How does a protein take hold of a surface built largely from loops, where charged side chains alternate with glycines, alanines and a proline? The charged groups are comfortable in water, and the small residues offer little to bury. That is the problem this site on a DUF1566 domain-containing protein from Betaproteobacteria poses for our binder, a nanobody.

Here is the target: MSTRAQWESENLKSGEIYAGLILGKNGPDHHLILLPGEAENLTFAQANEWAKEAGGELPSRREQSLLFANCKDQFQPRWYWSSEQHAANGSCAWMQDFDDGDQNNSHKGGEFRARAVRRVTI

And here is the starting nanobody: QVQLVESGGGLVQPGGSLRLSCAASGFTFSDYAMIWVRQAPGKGPEWIAYIFKKITSQRDDSTKGRFTISRDNAKNTLYLQMTSLKPEDTALYYCARISKGPNGPDYRGPGTQVTVSS

Modelled complex:
Amino acid sequence: MSTRAQWESENLKSGEIYAGLILGKNGPDHHLILLPGEAENLTFAQANEWAKEAGGELPSRREQSLLFANCKDQFQPRWYWSSEQHAANGSCAWMQDFDDGDQNNSHKGGEFRARAVRRVTI
Amino acid sequence: QVQLVESGGGLVQPGGSLRLSCAASGFTFSDYAMIWVRQAPGKGPEWIAYIFKKITSQRDDSTKGRFTISRDNAKNTLYLQMTSLKPEDTALYYCARISKGPNGPDYRGPGTQVTVSS
């Protein structure tokens, strides 16, 4: 019996998928869990609100990279909002294309897809 | 005290239709997002559809366009209308409530079996 299977049986809730471990840079590590539900045609603000109502948050860019590596089949080959605003341009936010894993930014008024995650700190 | 109980499953032929119900009690039903999830033998659980207030979403897979989630807040009941059923839709179907924090789903029902077979 794999250690991952045991962890999943003890920690995953209805419809959730384990995405892997995120190593902390200035804080604790966490397990990343992909939540059920998705939405399309959302602005950045709408995507953040939707993620909260789905029981979680939008993923960071690092988390989106992990989701691409481990959970690509759970996404459409389209752009999905991350939680991250562009540091130099507050009218833009980051997103990832789940077709090829590319990350770029767009105006927050653009309409893209969203999925939500939750985190279990180690 | 939170309770979710599904019904409406059964044996149906390919191409058939079913409407599943999820009766909710022990909480203010209208305040919560709800989901339908299915689990086939030997597979992990798959979310199918999500609803909160008037906002719905559906997993973009082979069920899109065939399954419709809805709710009746006056009856504290969640529904899944299933049409054009296929053998691969055979699974245990259950509803779950989404928590109001960043904690994902919190309660689920025992499920109702749907079997699509000639």

All structures and binding effects here are model predictions, and experiments might show otherwise. Numbering is sequential along each chain and follows no antibody scheme.

At the start, the binder's CDR3 hydrogen-bonds to target K13 and G55, while CDR2 lies against target G37, E38, E53 and A54. CDR1 and the framework add contacts around target P36 and S14. Each trial mutates the best design so far, which we call the working design, and is compared with it.

We begin with Q to L at position 58, and predicted affinity improves. The CDR2 glutamine only grazes target E38, and leucine has no lasting contact with the target, so the contacts don't explain the gain. L58 enters the working design.

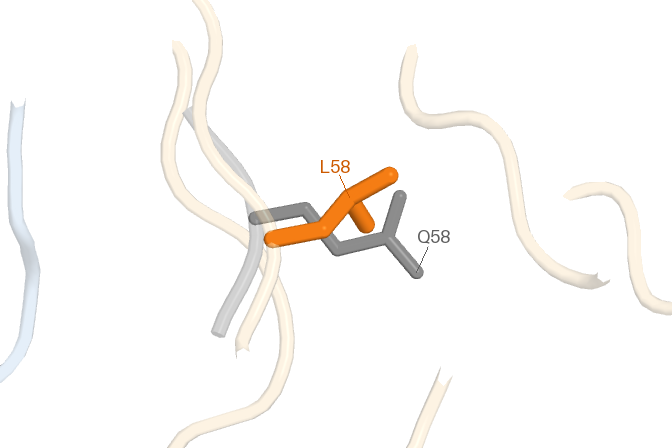
Q to L at position 58, with the old side chain gray and the new one orange; target residues, blue in close-ups, are too distant to appear. In every panel, a dashed line is a polar contact in that particular model; the text counts only contacts that most of the models share.

Next come I to A at position 35 and P to Y at position 105, and predicted binding worsens sharply. In CDR1, I35 rests on target P36, while CDR3's P105 nestles among target K13, S14, E16 and P36. The variant cannot be placed reliably. Shrinking one side chain may leave a gap, and enlarging the other may cause crowding.

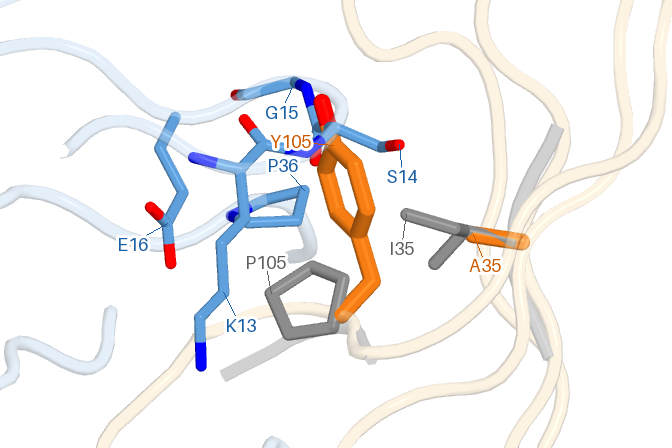
I to A at position 35 and P to Y at position 105, overlaid on the earlier pose near target K13, S14, E16 and P36.

S to P at position 99, with G to A at position 104, yields a far looser predicted binder. Both sit in CDR3, where S99 brushes target G55 and G104 hydrogen-bonds to it, backbone to backbone. No dependable pose emerges, perhaps because both mutations restrict the shapes the loop can take.

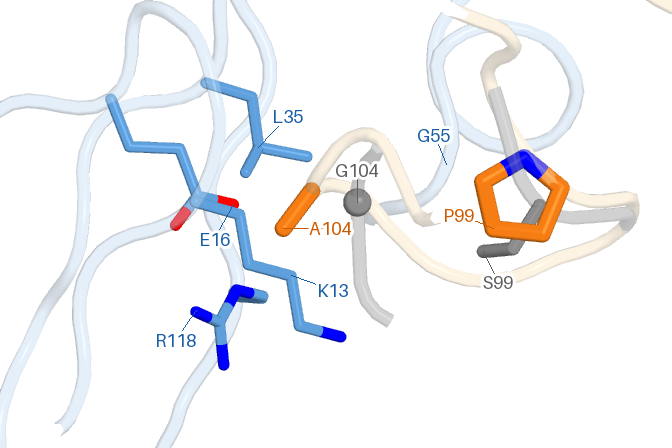
S to P at position 99 and G to A at position 104, overlaid on the earlier pose near target K13, G55 and R118.

For N to H at position 103, computed affinity is improved. Histidine keeps this CDR3 position's backbone hydrogen bonds to target K13 and G55, and elsewhere binder Y50 gains a hydrogen bond to target W50. The benefit may therefore be indirect. We carry H103 forward.

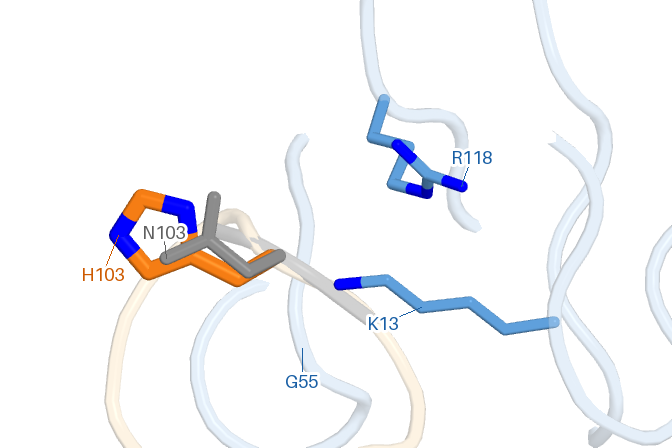
N to H at position 103, with target K13, G55 and R118.

Now consider I to V at position 98: predicted binding holds. Valine is a carbon shorter, but still branched and nonpolar, and it preserves this CDR3 contact with target A54. With no clear gain, the working design keeps isoleucine.

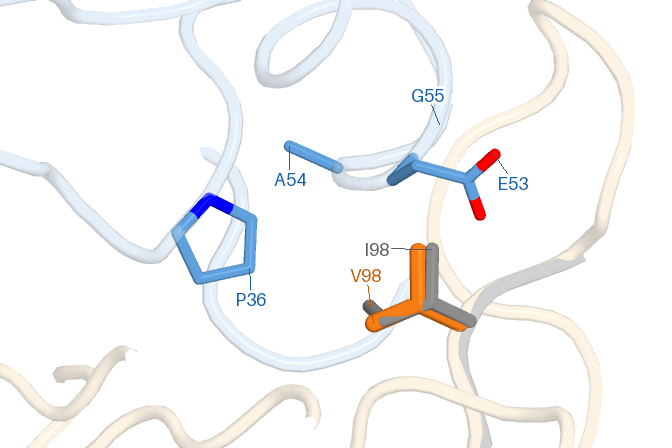
I to V at position 98, with target P36, E53, A54 and G55.

I to N at position 98, with H to N at position 103, gives a much weaker modelled binder. The pose becomes uncertain, along with the contacts to target A54, K13 and G55. Since earlier designs accommodate N103, suspicion falls mainly on placing a polar amide against the methyl group of target A54.

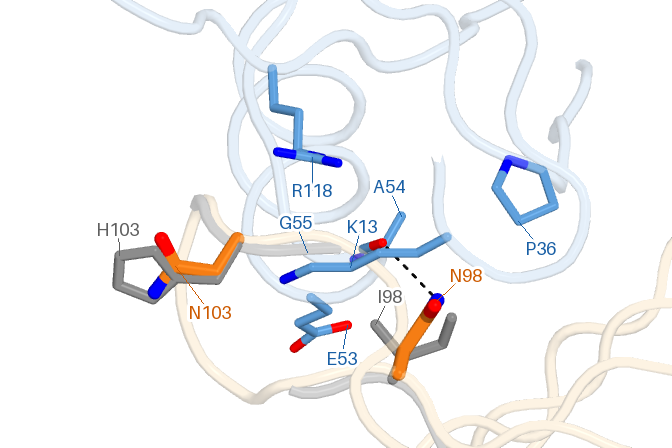
I to N at position 98 and H to N at position 103, with target K13, A54 and G55.

Predicted affinity for I to G at position 98 is severely compromised. Glycine removes the side chain that covers target A54, and no convincing complex results. Set beside valine, this suggests that the position needs some nonpolar bulk.

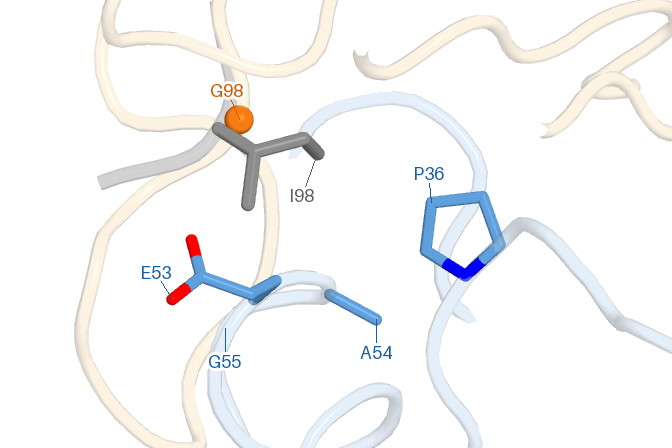
I to G at position 98, overlaid on the earlier pose near target P36 and A54.

The next trial pairs G to H at position 101 with H to Q at position 103, and computed binding worsens greatly. In CDR3, G101 skims target G55 and G56, whereas histidine skims only G55. Q103 retains the backbone hydrogen bonds. Binder K64 now approaches target R113, a possible repulsion between positive charges, but neither mutation can be singled out.

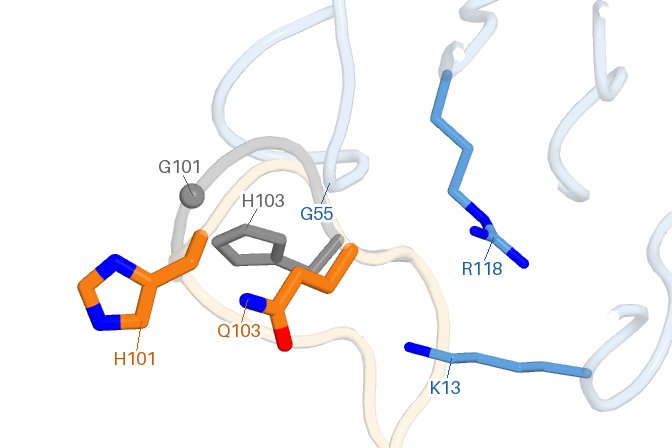
G to H at position 101 and H to Q at position 103, with target K13, G55 and R118.

P to Q at position 105 yields a looser predicted binder. Glutamine gives up proline's contacts with target K13, S14, E16 and P36, and the interface rearranges. Target K13 hydrogen-bonds to binder S99 and G104 in place of H103, binder I55 reaches target A39, and binder V37 and Y50 lose touch with target G15 and A54, respectively. Proline's compact, rigid ring probably both fills this spot and steadies the loop.

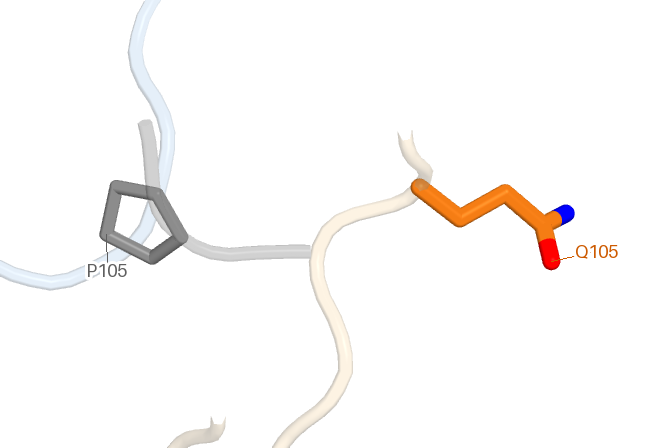
P to Q at position 105, with the old binder overlaid on the new pose and no target residue near enough to draw.

With S to M at position 57 and P to S at position 105, expected affinity is badly compromised, and the binder's placement is unclear. Methionine lacks the hydroxyl of CDR2's S57, which hydrogen-bonds to the backbone of target E38. The proline ring against target P36 goes too, and either loss could matter.

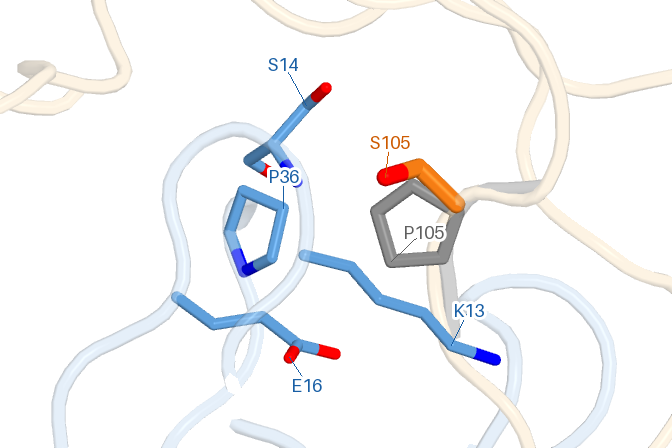
P to S at position 105, overlaid on the earlier pose near target K13, S14, E16 and P36.

Take R to H at position 59: predicted binding falls steeply. In the working design, this CDR2 arginine hydrogen-bonds to target Q74. The variant has no trustworthy pose, but histidine, shorter and mostly neutral, plausibly cannot reach that partner.

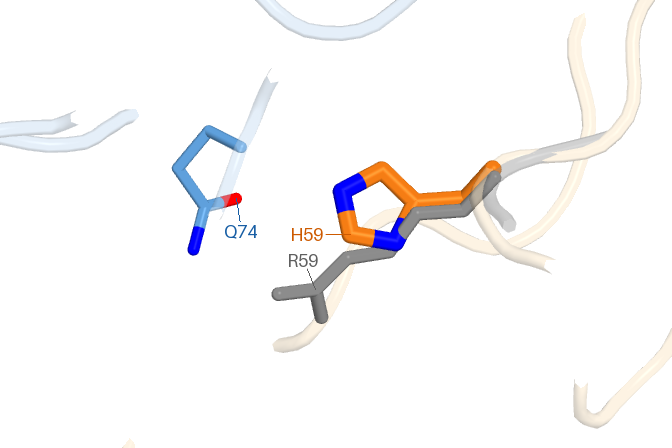
R to H at position 59, overlaid on the earlier pose near target Q74.

Y to M at position 50, with I to S at position 98, produces a far weaker computed binder with no settled orientation. CDR2's Y50 lies against target G37, W50 and A54 and hydrogen-bonds to that tryptophan, while binder I98 also covers A54. Losing both an aromatic ring and a branched hydrocarbon probably leaves this patch poorly buried.

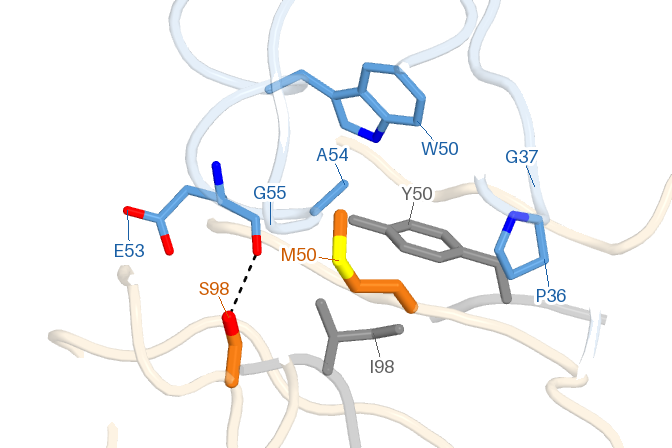
Y to M at position 50 and I to S at position 98, with target G37, W50 and A54.

Modelled affinity for A to G at position 96 is greatly reduced. At the base of CDR3, alanine's faint contact with target S14 disappears, although binder D60 gains a salt bridge to target R113. These contacts hardly explain the drop; glycine may loosen the loop's footing.

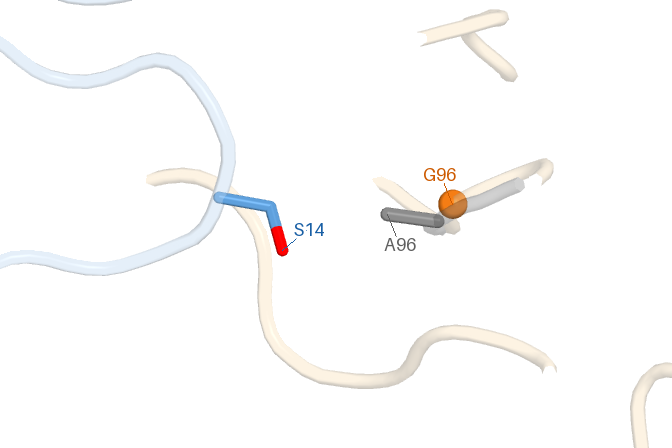
A to G at position 96, with target S14.

We turn to S to G at position 57 with I to L at position 98, where predicted binding is much worse and the pose is in doubt. Glycine removes the serine side chain that engages target E38, and leucine presents a differently branched shape to target A54. We cannot separate their effects.

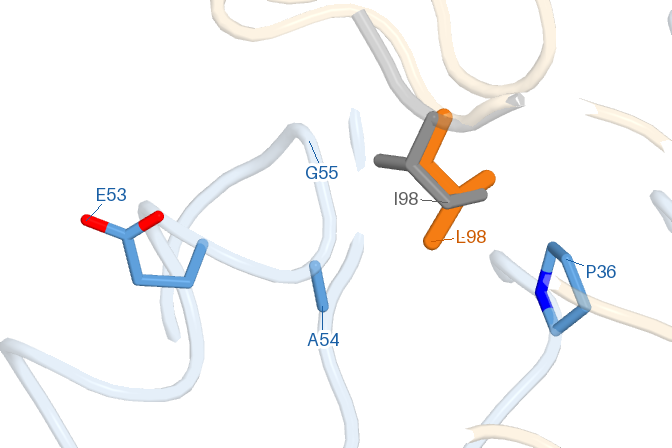
I to L at position 98, overlaid on the earlier pose near target P36 and A54.

I to L at position 35, with G to R at position 104, yields a far looser modelled binder whose contacts cannot be trusted. Leucine may fit target P36 less well, and arginine may find no room where the glycine backbone meets target G55.

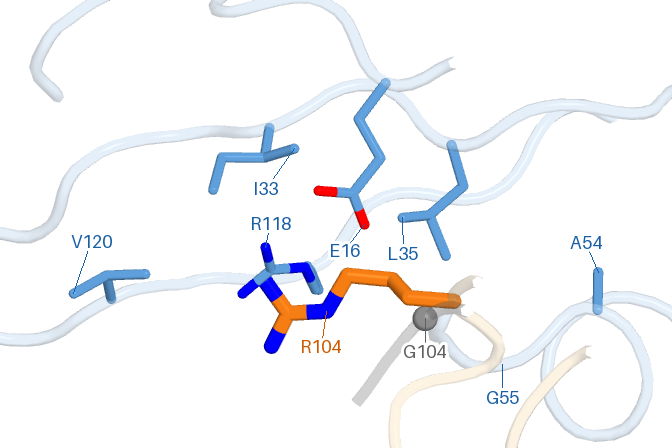
G to R at position 104, overlaid on the earlier pose near target E16, L35, G55 and R118.

For G to Q at position 101, predicted affinity is heavily compromised, and no reliable complex emerges. Glycine's glancing contacts with target G55 and G56 seem too slight to account for this. The loop may need backbone angles that favor glycine, which would also fit the earlier trial with histidine here.

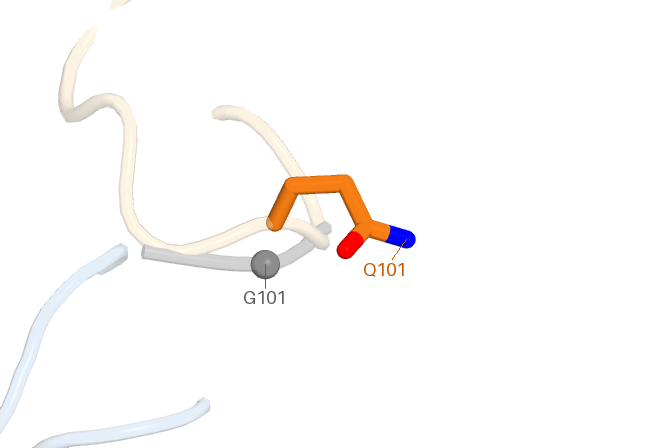
G to Q at position 101, with no target residue near enough to draw.

Now look at F to R at position 52: computed binding worsens drastically. This CDR2 phenylalanine leans on target E53, so we might imagine arginine forming a salt bridge, yet the variant finds no secure pose. A flat nonpolar ring against the glutamate's carbon atoms may be worth more than an opposite charge.

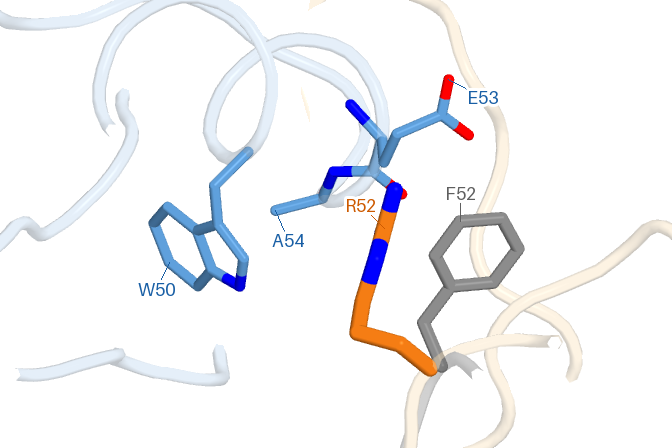
F to R at position 52, overlaid on the earlier pose near target W50, E53 and A54.

Y to F at position 50, with K to D at position 54, yields a tighter predicted binder. Phenylalanine loses the hydrogen bond to target W50 but keeps the ring against target G37, W50 and A54. At position 54, also in CDR2, neither residue touches the target consistently. Elsewhere, binder K100 gains a salt bridge to target E53. That may help, though we cannot credit either mutation alone. Both join the working design.

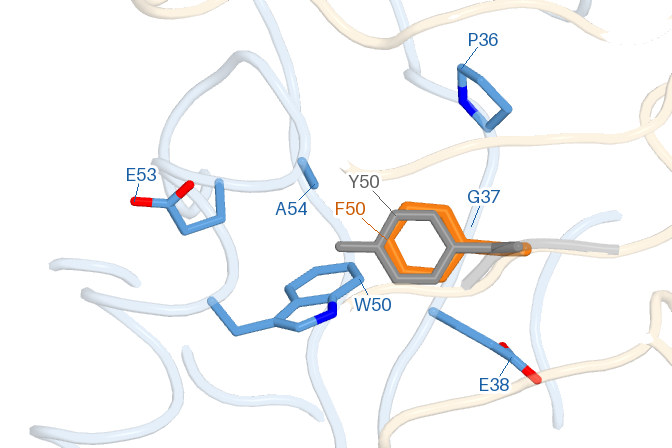
Y to F at position 50, with target G37, W50, E53 and A54.

Expected affinity for I to L at position 55 is far lower. This CDR2 isoleucine fits against target A39 and W50, and with leucine the binding geometry is unresolved. The two side chains are isomers, so the position of the branch probably matters.

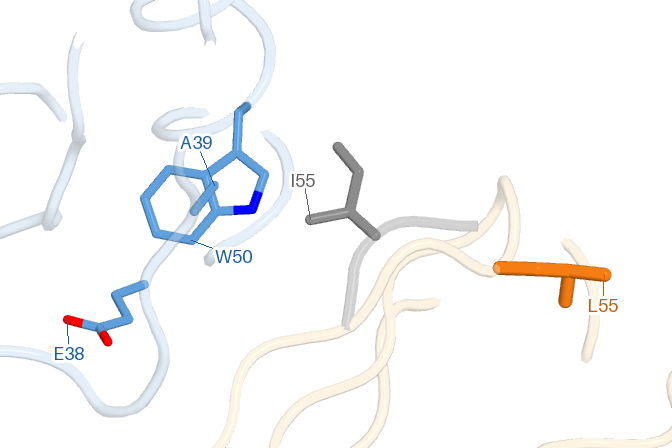
I to L at position 55, overlaid on the earlier pose near target E38, A39 and W50.

The best design overall thus carries Y to F at position 50, K to D at position 54, Q to L at position 58 and N to H at position 103. It is predicted to bind far better than the start, and its interface is modelled with confidence.

Here is its sequence: QVQLVESGGGLVQPGGSLRLSCAASGFTFSDYAMIWVRQAPGKGPEWIAFIFKDITSLRDDSTKGRFTISRDNAKNTLYLQMTSLKPEDTALYYCARISKGPHGPDYRGPGTQVTVSS

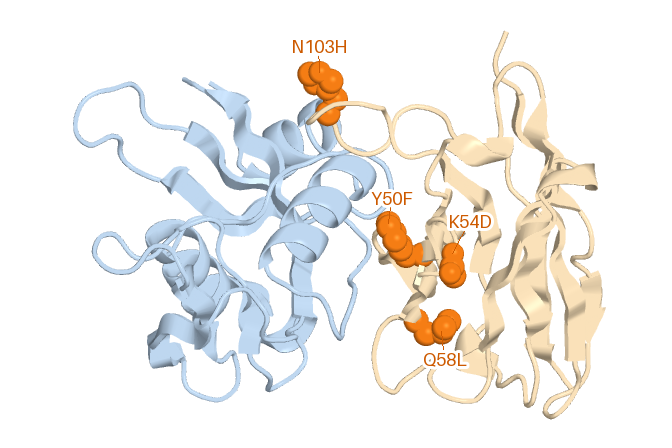
The whole final complex, with the target pale blue, the binder pale orange and the side chains that differ from the start as orange spheres.

So what does this target want? The predictions favor closely fitted nonpolar side chains over its small residues. That means an aromatic ring at binder position 50 against target G37, W50 and A54, phenylalanine at 52 against target E53, and isoleucine at 55 against target A39 and W50. It also means isoleucine or valine at 98 over target A54, and proline at 105 beside target P36.

Around these, the favored design places polar contacts: binder R59 to target Q74, binder K100 to target E53, and the backbone of binder H103 and G104 to target G55. Binder I35 and S57 meet target P36 and E38, respectively, although, like G104, they are tested only in paired mutations.

The predictions argue against making the nonpolar contacts polar, shortening R59, or assuming that leucine can stand in for isoleucine. They also favor keeping binder A96 and G101, which scarcely meet the target but may hold CDR3 in the shape this site needs.